# Side-chain replacements in a nanobody against archaeal L7Ae

The target is the archaeal 50S ribosomal protein L7Ae, which recognizes kink-turn motifs in RNA. The site is largely helical, with adjoining loops and strands, and mixes charged side chains with nonpolar patches.

Target sequence: MSAAHVRFETPADLNDQTYEMIKLVRESGRIKKGSNEVTKSAERGQAKMVIMAEDVNPPELLAHIPLICEEKGIPYAYVTSQQYLAAESGLPDGSRTASIAIIEVGSSANEAFAEIVANVEKLKA

Starting binder, a 126-residue nanobody (VHH): DVQLVESGGGLVQAGGSLRLSCAASGFTISDYNMYWGRQAPGKGREWVSGIYRVGDITAYASSVKGRFTISRDNAKNTLYLQMNNLKPEDTALYYCVKRSVIRDSGGLPFEVYNYWGQGTQVTVSS

The predicted pose of the binder on its target:
């Protein structure tokens, strides 16, 4: 159940809310996709949030990302599926992505973003 | 030595307001994520609000959203919680928290550690 990169358990409703928030970010914000771009943006302090798929195999590919986020003070969240994460992020049909970084939240996503931050911080507390 | 000293609690009637302060020493608050938690008698600790070290991102528990405001003054090294429209269910010991990453001797992140202050009591009468 718990993979090496997964640091807390995400309830199903939070998972669904996270997908919805990503859709809203696409409307007026900016997302970077893929573990290399996510790692770079987190290390540079550019990421506002990082989202990782739980089904990454092997999970060690992403194990460093939550620790960078903790060190840089970046909220991070999980969703169940690389396929759904890719679809919600706007990648072509059939794509998979292990992680994304929100660089700019955008005006349409502000409230949803704040709700996700509050919910993941509660799980980490 | 890290110290977190909360103040500003007290007895207030429902509908009233209080402003809590958390004076930090031994570290710079702008370098860390900081949050407020609370613990009502006989209950577990509840996360209330947080402020991120980077940007002015703030977050609130649903029970306090719209009534409480977290802020910090980096020059005074102090975290604040403005509490408006207080309700009896807000009665609790309120404490601030520093969230830290501890590294092992090889320089790798080892664990996340929360340092809690001792708290300030807020009592809301109906």
């Amino acid at each position: 159940m718990s993979a090496a990169h997964v640091r807390f358990e995400t309830p199903a409703d939070l998972n669904d809310q996270t997908y919805e928030m990503i859709k809203l970010v696409r409307e007026s914000g900016r997302i970077k996709k893929g573990s290399n771009e996510v790692t770079k943006s987190a290390e540079r302090g550019q990421a506002k949030m990082v989202i990782m798929a739980e089904d990454v195999n092997p999970p060690e590919l992403l194990a460093h990302i939550p620790l960078i986020c903790e060190e840089k003070g970046i909220p991070y969240a999980y969703v169940t599926s690389q396929q759904y994460l890719a679809a919600e992020s706007g990648l072509p049909d059939g794509s998979r992505t292990a992680s994304i970084a929100i660089i700019e939240v955008g005006s349409s996503a502000n409230e949803a973003f704040a709700e996700i931050v509050a919910n993941v911080e509660k799980l980490k507390a | 030595d890290v110290q977190l000293v909360e103040s500003g609690g007290g007895l207030v009637q429902a509908g009233g307001s209080l402003r809590l302060s958390c004076a930090a020493s031994g570290f710079t608050i702008s370098d860390y994520n900081m949050y407020w938690g609370r613990q009502a008698p006989g209950k577990g600790r509840e996360w209330v609000s947080g402020i991120y070290r980077v940007g002015d991102i703030t977050a609130y528990a649903s029970s306090v959203k719209g009534r409480f405001t977290i802020s910090r003054d980096n020059a005074k090294n102090t975290l604040y919680l403005q509490m408006n429209n207080l309700k009896p269910e807000d009665t609790a010991l309120y404490y601030c928290v520093k969230r830290s990453v501890i590294r092992d001797s090889g320089g790798l992140p080892f664990e996340v550690y929360n340092y809690w202050g001792q708290g300030t009591q807020v009592t809301v009468s109906s």

Numbering runs sequentially along each chain and follows no antibody scheme. Every structure and binding effect described here is a computational prediction, not a measurement.

At the start, the binder's CDR3 loop lies against target Leu67, Glu70 and Glu71. CDR2 covers the target's Gly73 loop and, together with the framework, the helix carrying Phe113, Val117 and Glu121. Each trial modifies the incumbent, meaning the best design so far.

## 1. V101I

What V101I does to predicted binding is leave it about as it is. Binder Val101, in CDR3, rests against target Glu70 and Glu71, and isoleucine meets the same pair. The extra methylene seems to fit without finding a new partner. The starting design remains the incumbent.

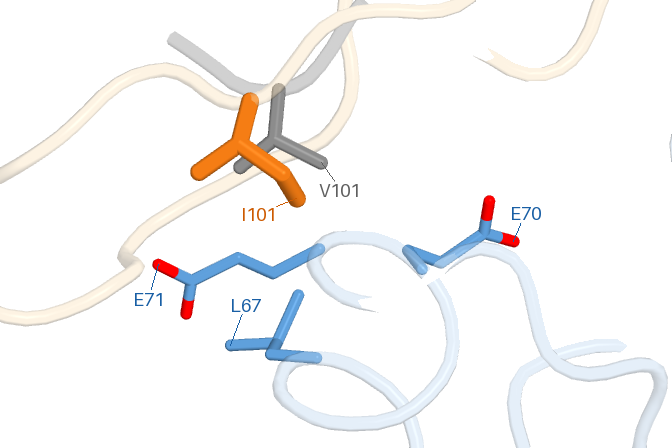
V101I beside target Leu67, Glu70 and Glu71, with the old side chain gray, the new one orange and target residues blue. Dashes in these pictures mark polar contacts in a single prediction; some don't hold up in repeat predictions, and the text doesn't count them.

## 2. Y52N and R103K

Against the target, the Y52N/R103K form is predicted to perform worse than the incumbent. In CDR2, Tyr52 lies against target Gly73, Ile74, Pro75, Val117 and Glu121, and hydrogen-bonds to that glutamate. In CDR3, Arg103 forms a salt bridge with target Glu71.

The variant cannot be placed reliably on the target. Lysine keeps the positive charge, whereas asparagine lacks the ring's reach and surface, so losing tyrosine is the likelier cause, though the two are not separated. Neither replacement is kept.

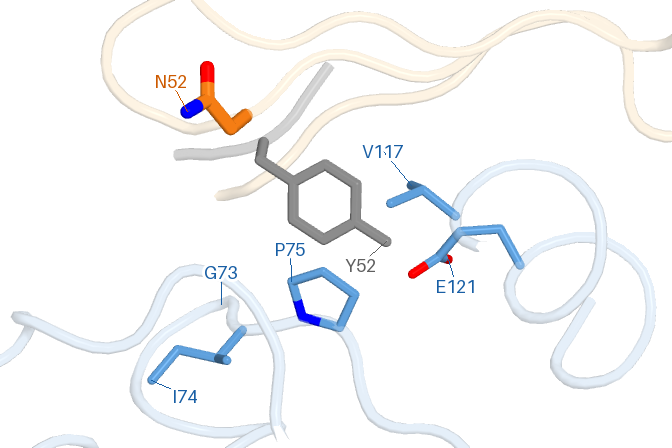
Y52N overlaid on the earlier pose, with target Gly73, Ile74, Pro75, Val117 and Glu121.

## 3. A59F and R99Y

The binder is changed by A59F and R99Y, and what follows for modelled binding is impairment. Ala59 of CDR2 sits against target Val117 and Ala118. Arg99 of CDR3 pairs with target Glu70 while touching the like-charged Lys124.

No dependable pose emerges. Phenylalanine may be too bulky for alanine's place, and tyrosine would give up the salt bridge even as it relieves the repulsion. Either could be responsible, and both are dropped.

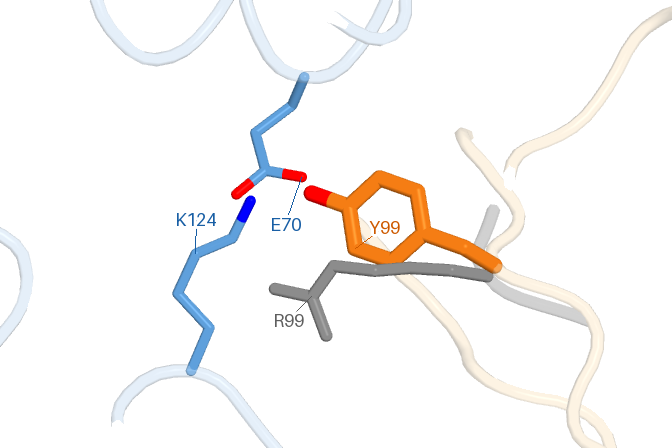
R99Y overlaid on the earlier pose, with target Glu70 and Lys124.

## 4. R53V and P109R

Applied to the incumbent, R53V with P109R strongly favors predicted binding. Arg53 in CDR2 hydrogen-bonds to the backbone of target Glu71 and leans on Lys72 and Gly73, two residues that valine only grazes. Pro109 in CDR3 touches target Leu67, while arginine there finds no lasting partner.

Elsewhere, binder Val54 gains contact with target Lys48 and Ile74, and binder Arg103 with Leu67. Binder Tyr52 loses target Gly73, and binder Val112 loses Glu70. Local contacts do not explain so large a gain; perhaps the loops resettle, or removing a positive charge beside target Lys72 helps. Both replacements enter the new incumbent.

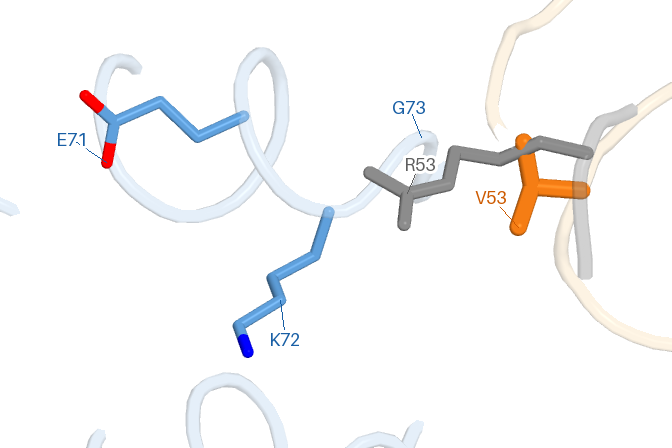
R53V with target Glu71, Lys72 and Gly73.

## 5. N33D and F110L

What N33D and F110L do to computed binding is weaken it greatly. Asn33 in CDR1 touches target Gly73, and Phe110 in CDR3 nestles among target Arg7, Pro66, Leu67 and Glu70.

The variant's placement is uncertain. Aspartate brings a negative charge close to the target's loop backbone, and leucine offers less surface than the aromatic ring. This trial cannot divide the loss between them, and the incumbent stands.

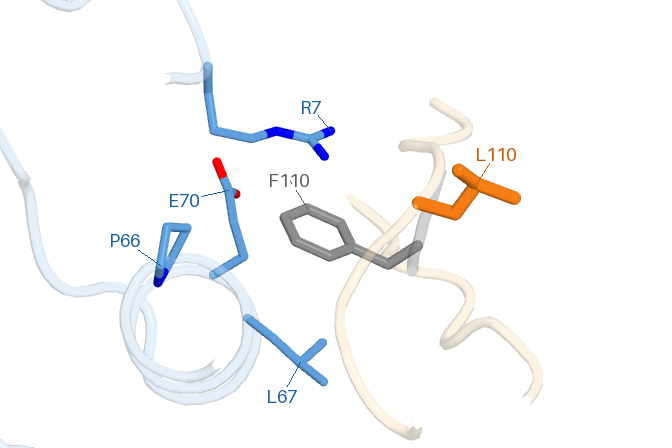
F110L overlaid on the earlier pose, with target Arg7, Pro66, Leu67 and Glu70.

## 6. I57T and R99P

The I57T/R99P form is predicted to perform far worse against the target than the incumbent. Ile57 in CDR2 makes a nonpolar contact with target Phe113, and binder Arg99 supplies the salt bridge to Glu70.

With no trustworthy pose, the explanation is inferred: threonine shrinks a hydrophobic contact and makes it more polar, while proline removes the charge and may distort CDR3. The pair is discarded.

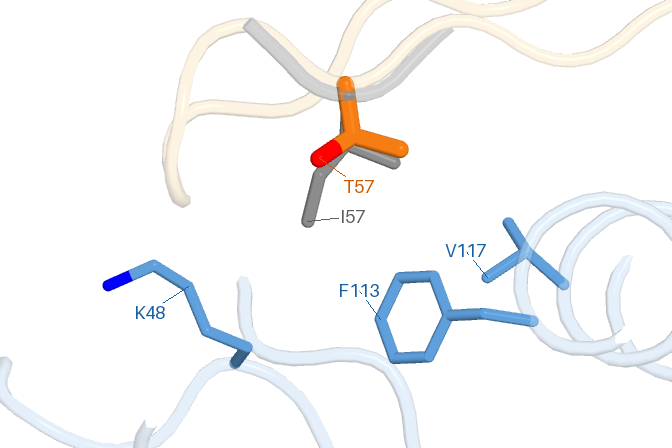
I57T overlaid on the earlier pose, with target Lys48, Phe113 and Val117.

## 7. V54Q

The binder is changed by V54Q, and the predicted result is enhanced binding. Val54 in CDR2 simply rests against target Lys48 and Ile74. Glutamine gives up Ile74 but stays against Lys48, hydrogen-bonding to it and to the backbone of target Gly45 and Ala47.

A longer side chain ending in an amide, which can both donate and accept hydrogen bonds, appears to suit this polar edge of the site. V54Q is carried forward.

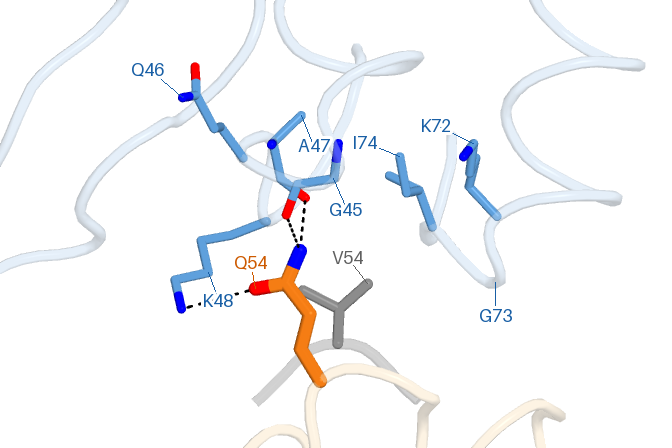
V54Q with target Gly45 to Lys48 and Lys72 to Ile74.

## 8. F110L

Applied alone to the incumbent, F110L strongly disfavors modelled binding. Binder Phe110 contacts target Arg7, Pro66, Leu67 and Glu70, and its backbone hydrogen-bonds to Arg7. The leucine variant has no reliable pose.

Hydrophobicity alone therefore seems insufficient here. This replacement could account for the loss in trial 5, although that does not show N33D to be harmless. Phenylalanine stays.

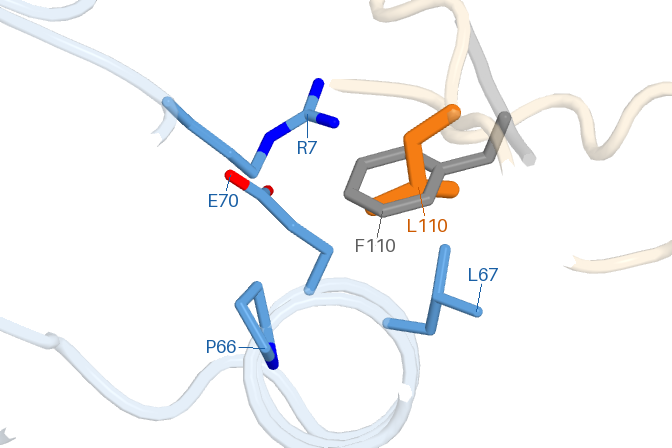
F110L with target Arg7, Pro66, Leu67 and Glu70.

## 9. Y35D

What Y35D does to predicted binding is weaken it sharply. Tyr35 in CDR1 lies against target Glu121 and hydrogen-bonds to it. The variant cannot be positioned with confidence, but aspartate is shorter, lacks the hydroxyl donor and would probably repel the glutamate. The incumbent keeps its tyrosine.

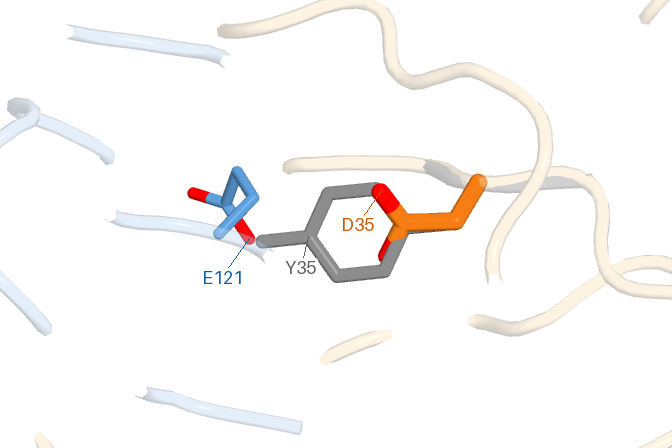
Y35D overlaid on the earlier pose, with target Glu121.

## 10. I57D and G107L

Against the target, the I57D/G107L form performs far worse than the incumbent in the prediction. Binder Ile57 now touches target Lys48 as well as Phe113, and Gly107 in CDR3 just brushes target Leu67.

No convincing pose results. Aspartate might pair with the lysine, but it would put a charge against an aromatic surface. Leucine may crowd the interface or restrict a loop shape that glycine permits. The effects are not separated, and neither replacement is retained.

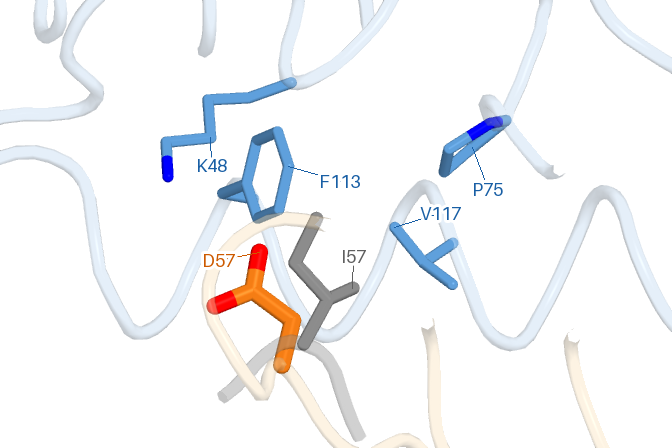
I57D overlaid on the earlier pose, with target Lys48, Pro75, Phe113 and Val117.

## 11. V53I

The binder is changed by V53I, with essentially no net effect on computed binding. Val53 in CDR2 touches target Gly73, and isoleucine also reaches Lys72. Meanwhile binder Ile57 loses target Phe113, so the gain and loss may cancel. Valine remains in the incumbent.

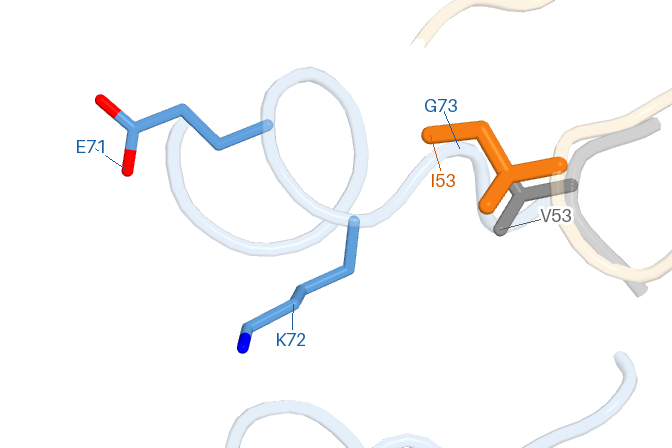
V53I with target Glu71, Lys72 and Gly73.

## 12. R99E and V101H

Applied together, R99E and V101H heavily disfavor predicted binding. Both CDR3 positions face target Glu70: Arg99 forms the salt bridge, and Val101 sits against it.

The variant's pose is unresolved. Glutamate could attract the nearby target Lys124 but would likely repel Glu70, and histidine may fit poorly where valine and isoleucine are tolerated. Charge reversal is a plausible cause, though it is not tested alone. The incumbent is unchanged.

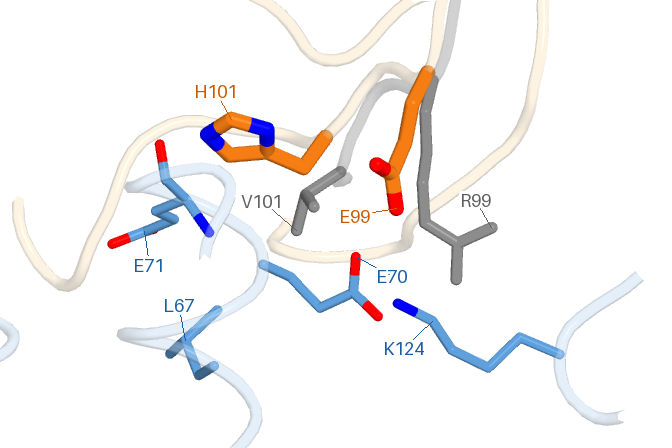
R99E and V101H overlaid on the earlier pose, with target Leu67, Glu70, Glu71 and Lys124.

## 13. D104L and L108F

What D104L and L108F do to modelled binding is strengthen it. Both lie in CDR3, where position 104 has no persistent target contact as either aspartate or leucine. Binder Leu108 touches target Ala63 and His64, and phenylalanine extends that coverage to Leu67.

Broader packing along the helix may explain the gain, but an indirect benefit from removing a negative charge is also possible. Both replacements join the incumbent.

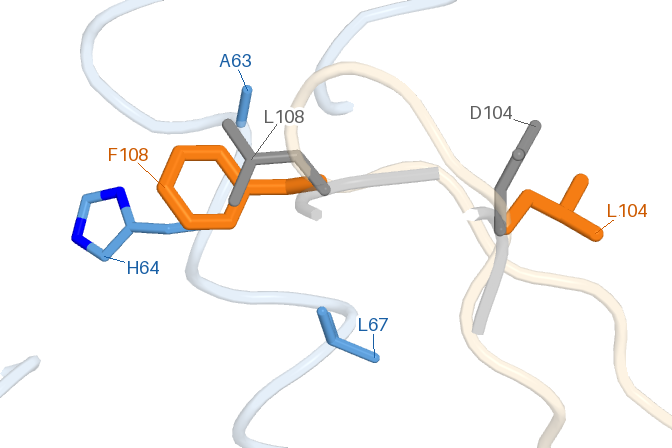
L108F and D104L with target Ala63, His64 and Leu67.

## 14. F110I

The F110I form is predicted to perform far worse than the incumbent. Isoleucine keeps contact with target Leu67 and Glu70 but loses Pro66 and Arg7, including the backbone hydrogen bond. In CDR2, Val53 also loses target Gly73, and Ile57 loses Pro75.

The branched side chain apparently cannot span the patch that the flat ring covers, and the distant losses suggest that the binder shifts. The replacement is set aside.

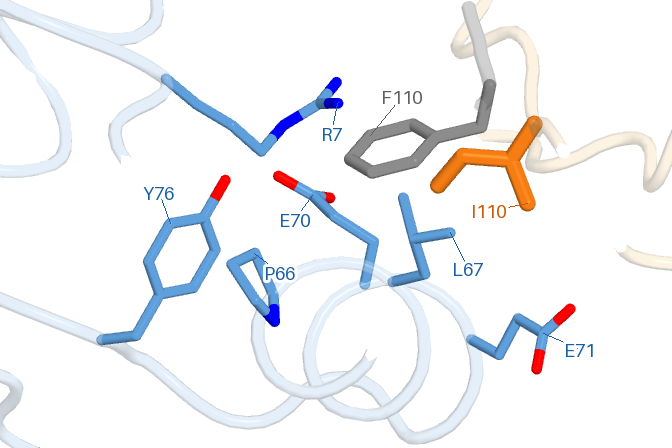
F110I with target Arg7, Pro66, Leu67, Glu70, Glu71 and Tyr76.

## 15. F108L and F110L

The binder is changed by F108L and F110L, and what follows for predicted binding is severe impairment. Binder Leu108 loses target Ala63 and His64 and only skims Leu67. Binder Leu110 retains target Arg7, Leu67 and Glu70, but loses Pro66 and the backbone hydrogen bond to Arg7. Elsewhere, binder Arg99 comes against target Lys124, and binder Ile57 leaves Pro75.

Since F110L is costly by itself, the share due to F108L is unknown. Both phenylalanines stay.

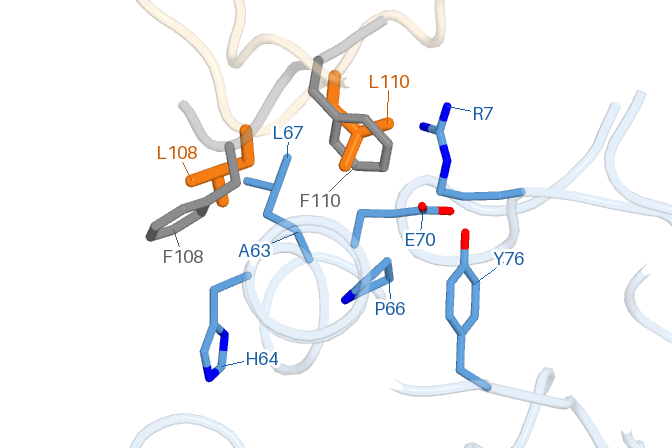
F110L and F108L with target Arg7, Ala63, His64, Pro66, Leu67, Glu70 and Tyr76.

## The final design and what the target wants

The best design is the incumbent from trial 13, carrying R53V, V54Q, D104L, L108F and P109R. It is predicted to bind far better than the start, and its interface is modelled with confidence.

Final sequence: DVQLVESGGGLVQAGGSLRLSCAASGFTISDYNMYWGRQAPGKGREWVSGIYVQGDITAYASSVKGRFTISRDNAKNTLYLQMNNLKPEDTALYYCVKRSVIRLSGGFRFEVYNYWGQGTQVTVSS

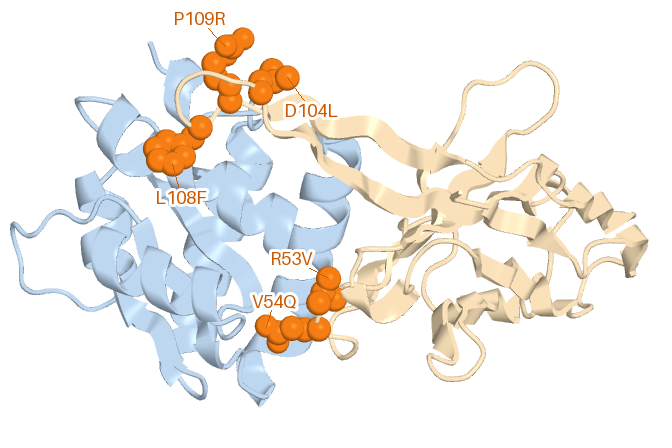
The final complex, with the target pale blue, the binder pale orange and side chains that differ from the start as orange spheres.

In CDR3, the predictions favor aromatic coverage around target Leu67. The firmest case is binder Phe110, which reaches from Arg7 to Pro66 and Glu70 on the target. Binder Phe108 extends the coverage to Ala63 and His64, though its benefit is seen only alongside D104L.

They also favor matched polar partners: binder Gln54 for target Lys48 and the neighboring backbone, and binder Tyr35 for Glu121. Paired replacements suggest, less firmly, keeping the binder's Tyr52 against Glu121, positive Arg99 opposite Glu70, hydrophobic Ile57 on Phe113 and small Ala59 beside Val117. Binder positions 53 and 101 accept either valine or isoleucine, and R53V is supported together with P109R.

The predictions argue most clearly against leucine or isoleucine at binder position 110 and aspartate at 35. Acidic residues at 33, 57 and 99 also look unfavorable, although each appears only with a second replacement.